A nanobody on a zinc ribbon domain protein: worked rounds in interface design

The target is a bacterial zinc ribbon domain-containing protein, and the binder is a nanobody, a single antibody domain that makes contact mainly through three loops, CDR1, CDR2 and CDR3. Residues are numbered sequentially along each chain as shown.

Target sequence: MGMSYEAICNDCGAKFTANEGGGFVFHLLHCDRCGAERAISFKEIGEPHLRYIKGLGVPYSGMTAEHDRHIQETYPGDPMDRDEYEAAVEQLCGQCECGGAYRFNAPPRCPECRSANLRKDPAARRICYD
Starting nanobody: QVQLVESGGGLAQAGGSLRLSCAASGRTDDINLMAWFRQPPGKEREFVAAGLTWGPITYYADSVKGRFTISRDNAKNTVYLQMNSLKPEDTAVYYCAATVSLRYRAPESYAYWGQGTQVTVSS

Co-folded model of the target and the binder:
């Protein structure tokens, strides 16, 4: 489950909406240079995702638990560990237009100055997204 | 939007077979599951079978497991339900459904529905 929040850049003062974390059917990655967001669906990933779920040993999430257990019980392919899986997903995301790479561990960045030095706007609500 | 069109319903004898088809069209890229539900006379709509659109995973209600087989033709964006060893209690309107979700059993998670096709199984 992901979160959407209003961010304020500590370096330049810009206000913008930042998103962190994937949903129930996609991952969200950020460019490690400019912070551009890349949502990649489990459908786009394909069988690597099934292999990852099989190897996980627990549900991916509570909302997908019935589906995940079924994969773990019935999918015949070989499991994939987290590091192998994340590398495959990052490769599928391709290169950002700015020349950076999309990474699971990259933070959101200010769209004006590319700073990762952000704070959450205390006057705004956070929104959980699926 | 996604449009779903069922075909292949009709009258069968107990022990017989029918094959239902559901052709999908429109914006299908985000669809994760295609499924069959049925509504027996005087009863609520119930899950029958589902298939993942991007992997070899299928799901079945206990009442049809071993008798019904769901399959998919990716080139035609069509899902099939092969119904063998039919019983009078299989009599229902059968609906094709599609969802962007992975929650395969609950009808409320499905955003797209076909018009339904009647299956009647006589003893």
């Amino acid at each position: 489950m992901g979160m959407s929040y209003e961010a304020i850049c500590n370096d330049c003062g810009a206000k913008f909406t930042a998103n962190e974390g994937g949903g129930f059917v996609f991952h969200l990655l950020h460019c490690d240079r400019c912070g551009a967001e890349r949502a990649i669906s489990f459908k786009e990933i394909g069988e690597p995702h099934l292999r990852y779920i099989k190897g996980l040993g627990v549900p991916y999430s509570g909302m997908t638990a019935e589906h995940d257990r079924h994969i773990q019980e019935t999918y015949p392919g070989d499991p994939m560990d987290r590091d192998e899986y994340e590398a495959a997903v990052e490769q599928l995301c391709g290169q950002c237009e700015c020349g950076g790479a999309y990474r699971f561990n990259a933070p959101p960045r200010c769209p004006e100055c590319r700073s990762a030095n952000l704070r959450k706007d205390p006057a705004a609500r956070r929104i959980c997204y699926d | 939007q996604v449009q779903l069109v069922e075909s292949g319903g009709g009258l069968a004898q107990a022990g017989g077979s029918l094959r239902l088809s559901c052709a999908a069209s429109g914006r299908t890229d985000d669809i994760n599951l295609m499924a069959w539900f049925r509504q027996p006379p005087g009863k609520e709509r119930e899950f029958v079978a589902a298939g993942l659109t991007w992997g070899p995973i299928t799901y079945y209600a206990d009442s049809v497991k071993g008798r019904f087989t769901i399959s998919r033709d990716n080139a035609k964006n069509t899902v099939y339900l092969q119904m063998n060893s039919l019983k009078p209690e299989d009599t229902a309107v059968y609906y094709c459904a599609a969802t962007v979700s992975l929650r395969y059993r609950a009808p409320e998670s499905y955003a797209y529905w076909g018009q339904g096709t009647q299956v009647t199984v006589s003893s």

The starting design sits on a mostly helical face of the target, running from Phe42 to Leu50 and from Met63 to Thr74, with Val25 and Tyr75 at its edges. In CDR1, the backbones of Thr28, Asp29 and Ile31 hydrogen-bond to target Lys43. In CDR2, Trp54 covers Phe42, Lys43, Gly46, His49 and Leu50; Leu52 also meets Leu50; Pro56 and Ile57 rest against Tyr75; the backbone of Thr58 hydrogen-bonds to His70; and Tyr59 hydrogen-bonds to His67 while lying against His70. In CDR3, Leu102 touches Val25 and His67, Arg103 touches Met63, Tyr104 hydrogen-bonds to Glu66, and Arg105 forms a salt bridge with that same glutamate.

Structures and outcomes alike are computed: each gain, loss or lack of change below is an estimate, not a measurement. Each round edits the template, meaning the best design so far, and an edited design replaces the template only if it is predicted to bind better.

What is the predicted binding verdict on valine 100 to threonine, in CDR3?

Result: Unfavorable; binding is predicted to be weaker, and the starting design stays the template. Val100 makes only a slight contact with target Val25. The model gives no reliable placement for the variant, so its new contacts can't be read. Threonine is close to valine in size but more polar, which may suit a spot near a hydrophobic valine less well. The contact is so light that this explains little.

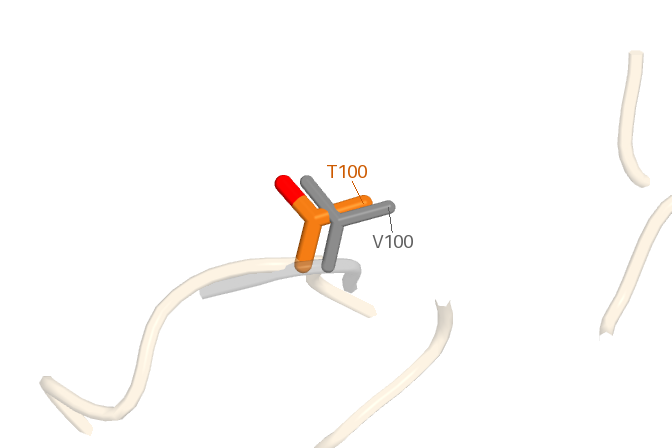
Close-up of valine 100 to threonine, with the old side chain gray and the new one orange; target residues would be blue, but none is close enough to be drawn. These views use one predicted model apiece and draw its polar contacts as dashes; the description keeps to bonds found in a majority of the models.

Does tyrosine 59 to phenylalanine, in CDR2, disrupt the binder's predicted association with the target?

Result: Yes, association is predicted to be weakened, and the template is unchanged. Tyr59 hydrogen-bonds to target His67 and lies against His70. Phenylalanine keeps the aromatic ring but lacks the hydroxyl, so the likely cost is the polar half of that pairing. The variant's own pose is too uncertain to confirm this.

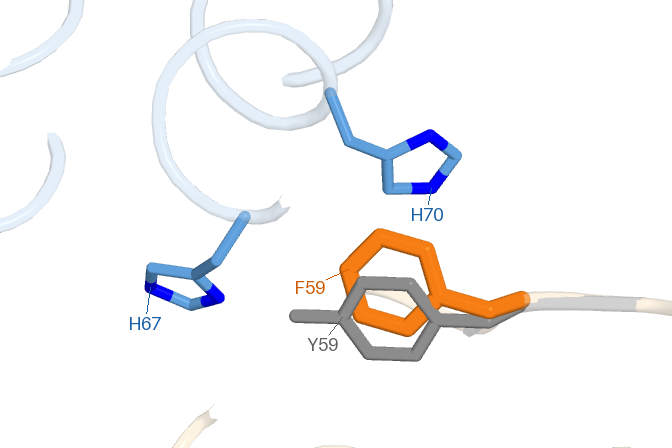
Close-up of tyrosine 59 to phenylalanine, laid onto the earlier design's pose, with target His67 and His70.

Is the nanobody a worse predicted binder after tyrosine 59 to leucine than the template is?

Result: Yes, it is predicted to bind worse, so the template stays. The same contacts with His67 and His70 are at stake. Leucine is hydrophobic but has neither hydroxyl nor ring. Since phenylalanine, which keeps the ring, is also predicted to be weaker, the hydroxyl plausibly matters in both cases. Again, no dependable pose shows what leucine does instead.

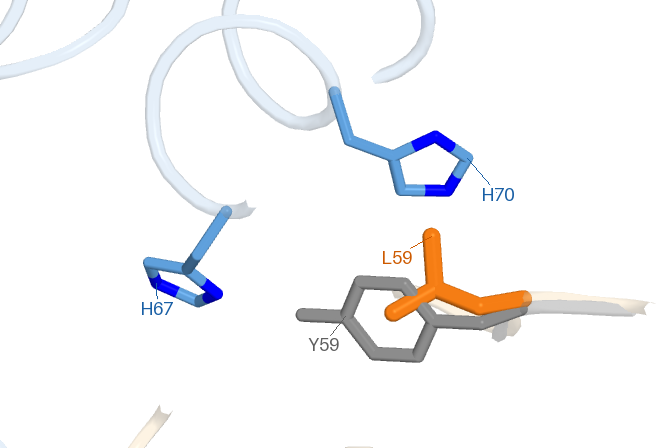
Close-up of tyrosine 59 to leucine, laid onto the earlier design's pose, with target His67 and His70.

What is the predicted binding verdict on three edits made together: glycine 55 to phenylalanine and proline 56 to valine in CDR2, and tyrosine 104 to tryptophan in CDR3?

Result: Favorable; binding is predicted to be stronger, and all three edits carry forward in a new template. Gly55 had only grazed target Leu50, while Phe55 reaches Glu47, Leu50 and Tyr75. Pro56 had rested on Tyr75, and Val56 holds no steady contact. Tyr104 had hydrogen-bonded to Glu66; Trp104 gives up that bond but covers both Glu66 and His67. Nearby, Ile57 gains Ile71, while Leu52 loses Leu50 and Trp54 loses His49. The added aromatic surface may account for the gain, but the edits arrived together, so none can be credited alone.

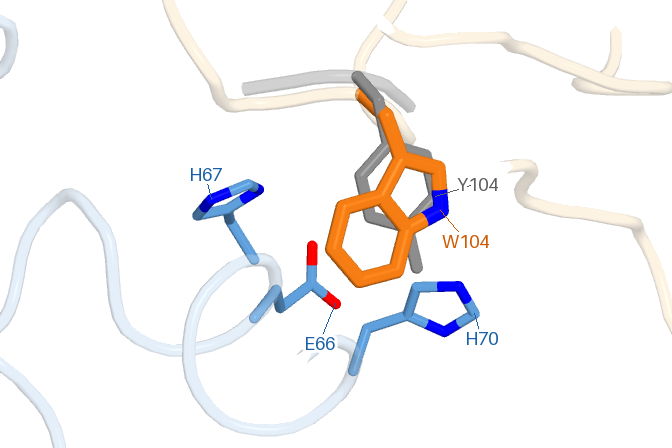
Close-up of tyrosine 104 to tryptophan, with target Glu66, His67 and His70.

Does leucine 102 to tyrosine, in CDR3, disrupt the predicted association?

Result: Yes, and severely: binding is predicted to be far weaker, and the template holds. Leu102 sits against target Val25 and His67. Tyrosine is larger and carries a polar hydroxyl, so it may not fit the space leucine fills. That is an inference, because the variant has no trustworthy pose.

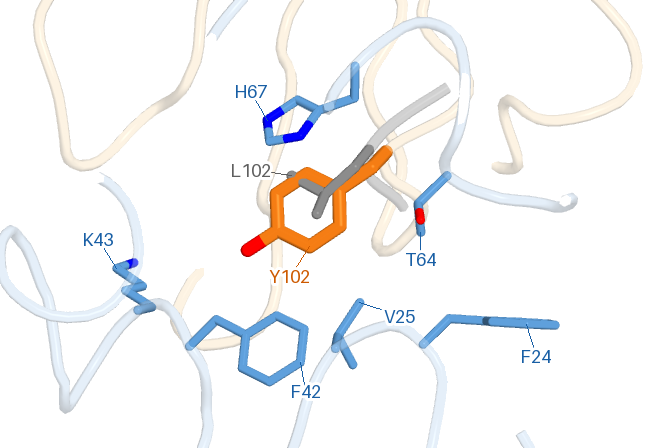
Close-up of leucine 102 to tyrosine, with target residues including Phe24, Val25, Phe42, Lys43 and His67.

Is the nanobody a worse predicted binder than the template after isoleucine 57 to valine, valine 100 to threonine and leucine 102 to tyrosine, all made together?

Result: Yes, it is predicted to bind far worse, and the template is kept. Ile57 touches target Ile71 and Tyr75, Val100 lightly meets Val25, and Leu102 sits on Val25 and His67. None of the replacements can be placed with confidence. Leucine 102 to tyrosine alone already gave a large predicted loss, so it may dominate here; what the shorter valine at 57 contributes can't be separated out.

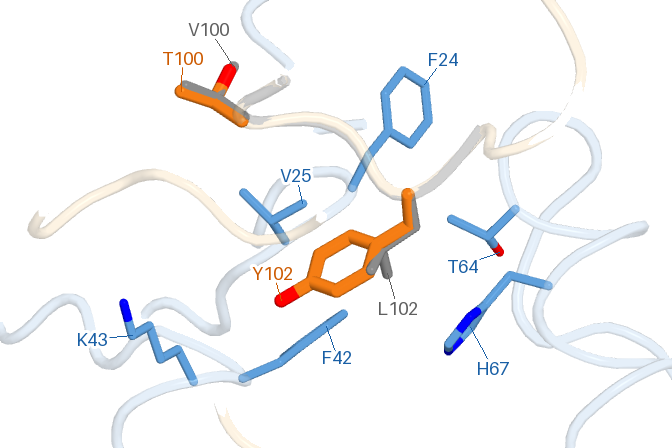
Close-up of leucine 102 to tyrosine and valine 100 to threonine, laid onto the earlier design's pose, with target residues including Val25, Phe42, Lys43 and His67.

What is the predicted binding verdict on serine 109 to alanine, late in CDR3?

Result: Favorable; binding is predicted to be stronger, and Ala109 joins the template. Neither the serine nor the alanine has a steady contact with the target. Alanine is smaller and less polar, but the contacts don't show why that should help. The gain is best read as an effect from outside the direct interface, its cause unknown.

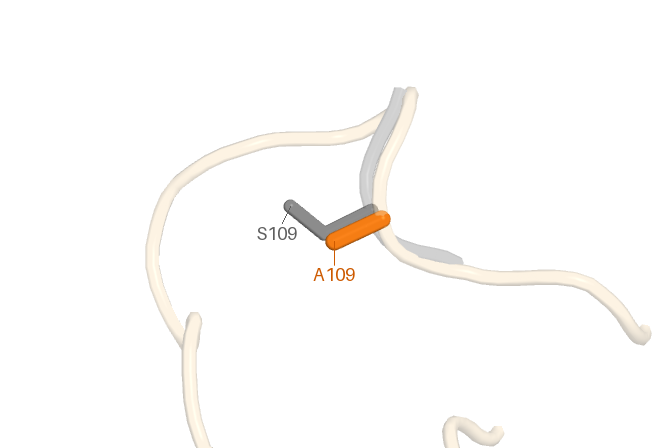
Close-up of serine 109 to alanine, with no target residue close enough to be drawn.

Does leucine 102 to isoleucine disrupt the predicted association?

Result: Yes, association is predicted to be far weaker, and the template stands. Isoleucine has the same size and the same hydrophobic character as leucine, differing only in where it branches. Greasiness alone therefore seems not to satisfy the spot beside target Val25 and His67; side-chain shape probably counts too. The variant's contacts remain unresolved.

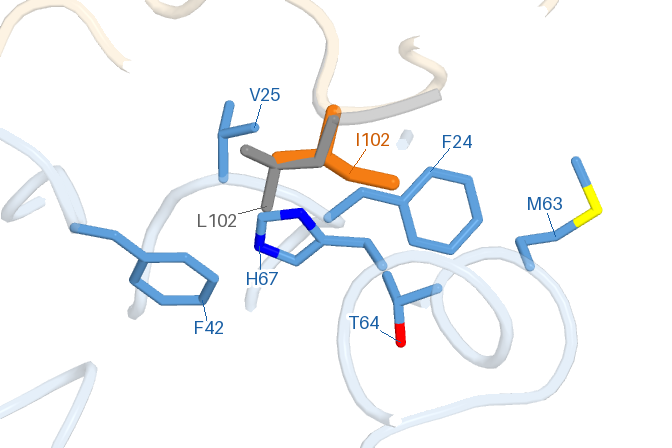
Close-up of leucine 102 to isoleucine, with target residues including Phe24, Val25, Phe42, Met63 and His67.

Is the nanobody a worse predicted binder than the template after threonine 58 to isoleucine, tyrosine 59 to lysine and leucine 102 to serine, made together?

Result: Yes, it is predicted to bind far worse, so nothing carries forward. The template has a backbone hydrogen bond from Thr58 to target His70, the Tyr59 contacts with His67 and His70, and Leu102 against Val25 and His67. Lysine brings a positive charge and no ring, and serine is small and polar, so both are poor stand-ins on paper. The blame can't be divided among the three, and no clear pose helps.

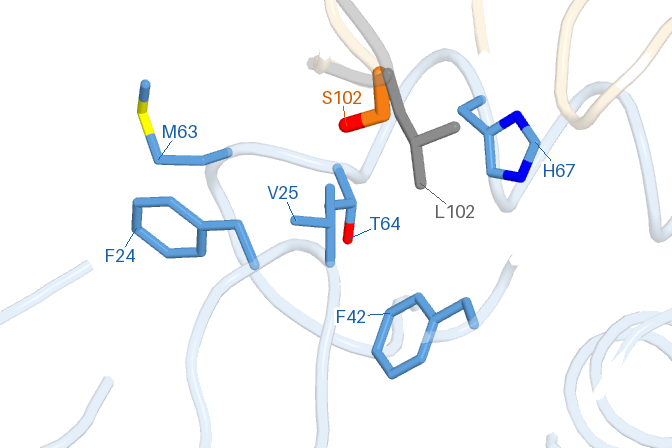
Close-up of leucine 102 to serine, laid onto the earlier design's pose, with target residues including Phe24, Val25, Phe42, Met63 and His67.

What is the predicted binding verdict on asparagine 32 to proline in CDR1, isoleucine 57 to valine in CDR2 and leucine 102 to phenylalanine in CDR3, made together?

Result: Unfavorable by a wide margin; binding is predicted to be far weaker, and the template remains. Asn32 lightly touches target Val25 and Lys43, Ile57 covers Leu50, Ile71 and Tyr75, and Leu102 keeps its place on Val25 and His67. Phenylalanine is hydrophobic but bulkier than leucine, which may be a problem there. The other two edits could contribute as well, and the variant's pose is too unsure to tell.

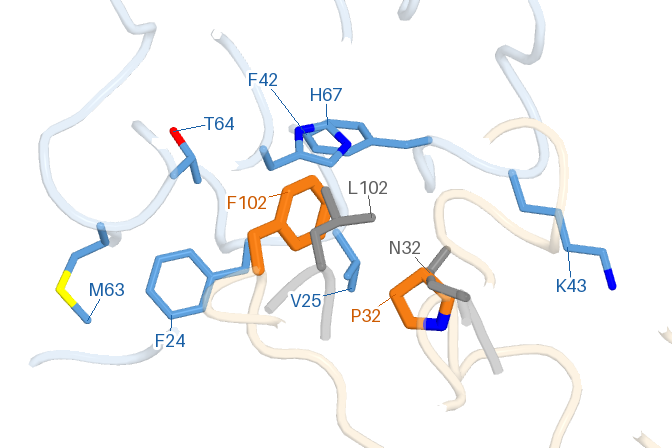
Close-up of leucine 102 to phenylalanine and asparagine 32 to proline, with target residues including Val25, Phe42, Lys43, Met63 and His67.

Does leucine 102 to histidine disrupt the predicted association?

Result: Yes, a large loss of binding is predicted, and the template is unchanged. Histidine is a polar ring where leucine offered a compact hydrophobic side chain to target Val25 and His67. The lost hydrophobic character is a plausible cause, though no firm pose is available to check it.

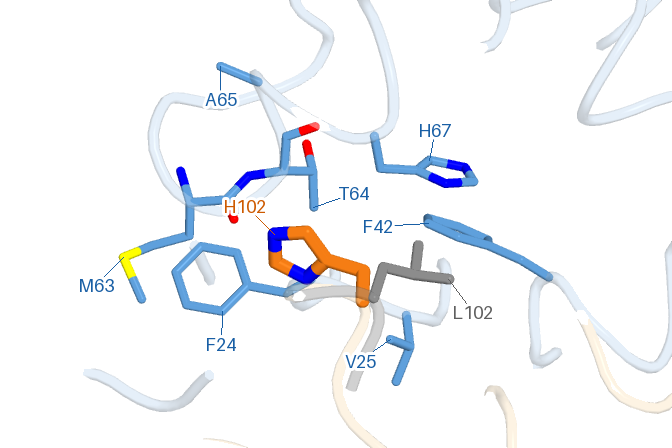
Close-up of leucine 102 to histidine, laid onto the earlier design's pose, with target residues including Phe24, Val25, Phe42, Met63 and His67.

Is the nanobody a worse predicted binder after isoleucine 31 to proline, in CDR1, than the template is?

Result: Yes, it is predicted to bind far worse, and the template is retained. The contact at stake belongs to the backbone of residue 31, which hydrogen-bonds to target Lys43. Proline's ring restricts the backbone, so it may upset this contact or the loop around it. The variant can't be placed reliably enough to say which.

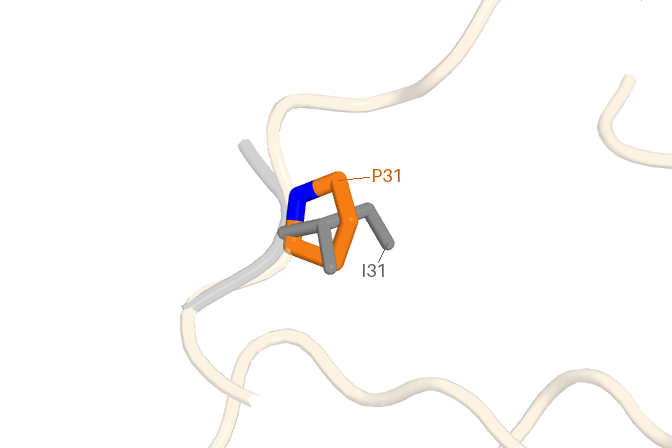
Close-up of isoleucine 31 to proline, with no target residue close enough to be drawn.

What is the predicted binding verdict on arginine 103 to lysine, in CDR3?

Result: Indifferent; no real change in binding is predicted, and the template keeps its arginine. Arg103 rests against target Met63, while Lys103 only skims it, and Ile57 loses its contact with Leu50. The positive charge is preserved, and the contact with Met63 seems to matter little to the predicted binding.

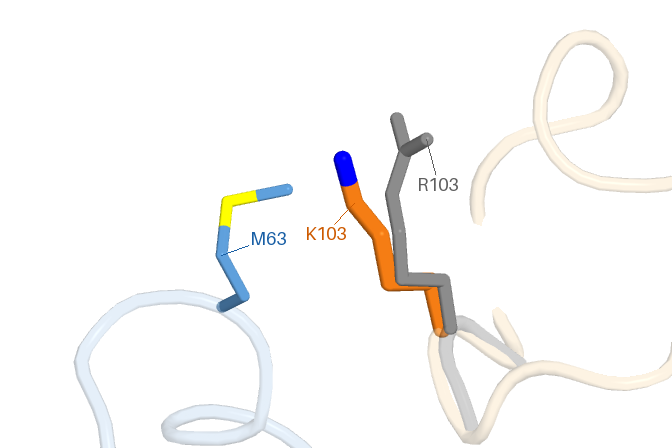
Close-up of arginine 103 to lysine, with target Met63.

Does arginine 105 to glycine, in CDR3, disrupt the predicted association?

Result: Yes, association is predicted to be weaker, and the template stays. Arg105 lies along target Glu66 and forms a salt bridge with it. Glycine has no side chain and makes no steady contact, so the loss of a positive charge facing a negative one is the likely reason.

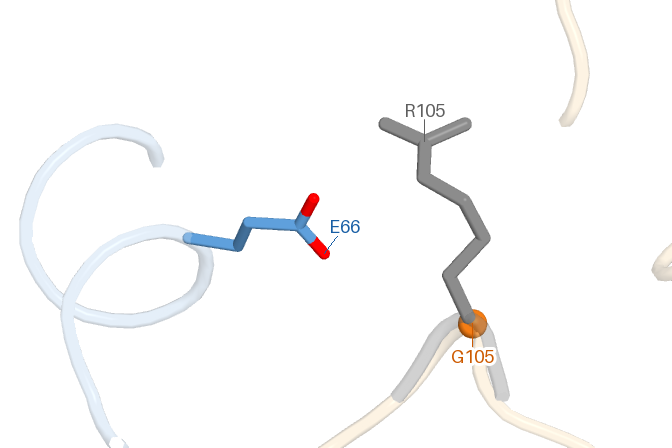
Close-up of arginine 105 to glycine, with target Glu66.

Is the nanobody a worse predicted binder after threonine 58 to proline, in CDR2, than the template is?

Result: No, it is predicted to bind better, and Pro58 enters the template. The backbone hydrogen bond from residue 58 to target His70 is present both before and after. The listed contacts therefore don't explain the gain. Proline's stiffer backbone might help hold the loop in place, but that is only a guess.

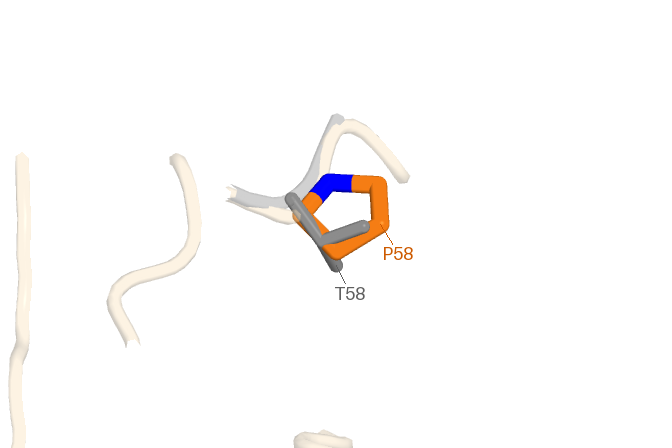
Close-up of threonine 58 to proline, with no target residue close enough to be drawn.

What is the predicted binding verdict on tryptophan 54 to tyrosine, in CDR2?

Result: Unfavorable; binding is predicted to be weaker, and the template keeps its tryptophan. Trp54 covers target Phe42, Lys43, Gly46 and Leu50. Tyr54 still reaches the first three but loses Leu50, and Ile57 lets go of Leu50 too. Tyrosine is aromatic but smaller, so the reduced hydrophobic coverage around Leu50 probably explains the drop.

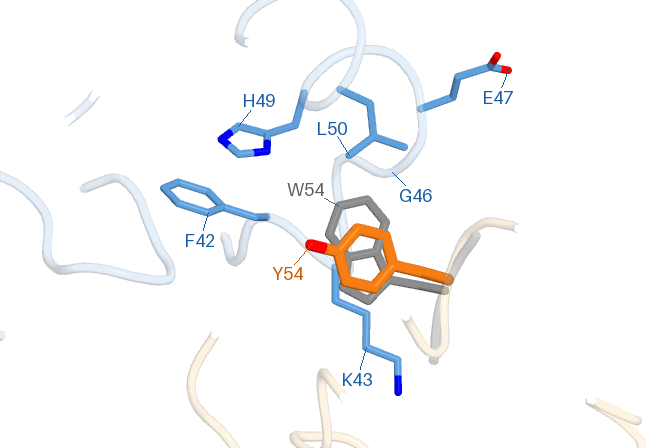
Close-up of tryptophan 54 to tyrosine, with target residues including Phe42, Lys43, Gly46, His49 and Leu50.

Does the combination of threonine 28 to phenylalanine and aspartate 29 to glycine in CDR1, with arginine 105 to phenylalanine in CDR3, disrupt the predicted association?

Result: Yes, binding is predicted to be far weaker, and the template survives intact. Thr28 lightly touches target Lys43, the backbone of Asp29 hydrogen-bonds to it, and Arg105 holds its salt bridge with Glu66. Phenylalanine can't replace that charge, which fits the weaker binding predicted for glycine at 105. How much the two CDR1 edits add is unknown, as the pose is unreliable.

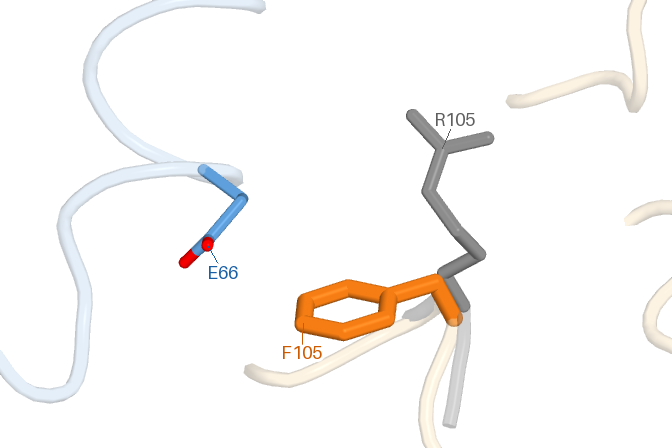
Close-up of arginine 105 to phenylalanine, with target Glu66.

The overall best is thus the template that came out of the threonine 58 to proline round. It differs from the start by Phe55, Val56, Pro58, Trp104 and Ala109, and is predicted to bind far better, with moderate confidence in its modelled interface.

Final nanobody: QVQLVESGGGLAQAGGSLRLSCAASGRTDDINLMAWFRQPPGKEREFVAAGLTWFVIPYYADSVKGRFTISRDNAKNTVYLQMNSLKPEDTAVYYCAATVSLRWRAPEAYAYWGQGTQVTVSS

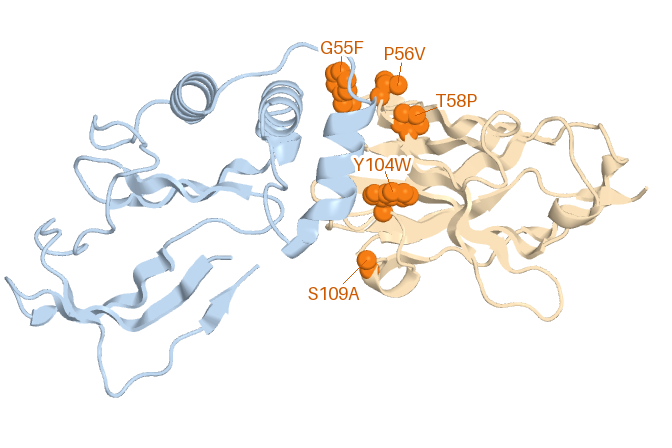
The whole final complex, with the target pale blue, the binder pale orange, and the side chains that differ from the start shown as orange spheres.

What does this target want from a binder? The predictions favor a broad aromatic and hydrophobic surface from CDR2, with a few well-placed polar contacts around it. At 54, a tryptophan over Phe42, Lys43, Gly46 and Leu50 is preferred to tyrosine. At 59, tyrosine is preferred to phenylalanine or leucine, which suggests keeping both ring and hydroxyl near His67 and His70. Phenylalanine at 55 and tryptophan at 104 belong to a favorable set, though their separate shares are unknown.

Position 102 looks the least forgiving. Tyrosine, isoleucine and histidine each bring a large predicted loss alone, and serine and phenylalanine appear only in combinations that also fail badly. The predictions favor leaving leucine there, against Val25 and His67. At 105, they favor a positive charge facing Glu66, and glycine is costly. At 31, they warn against proline, whereas at 58 proline is favorable, so its effect depends on the position.

Arginine and lysine look interchangeable at 103. Valine is preferred to threonine at 100, and alanine to serine at 109, although contacts explain neither well. Valine at 57 was tried only alongside changes at 102, so its own effect remains open.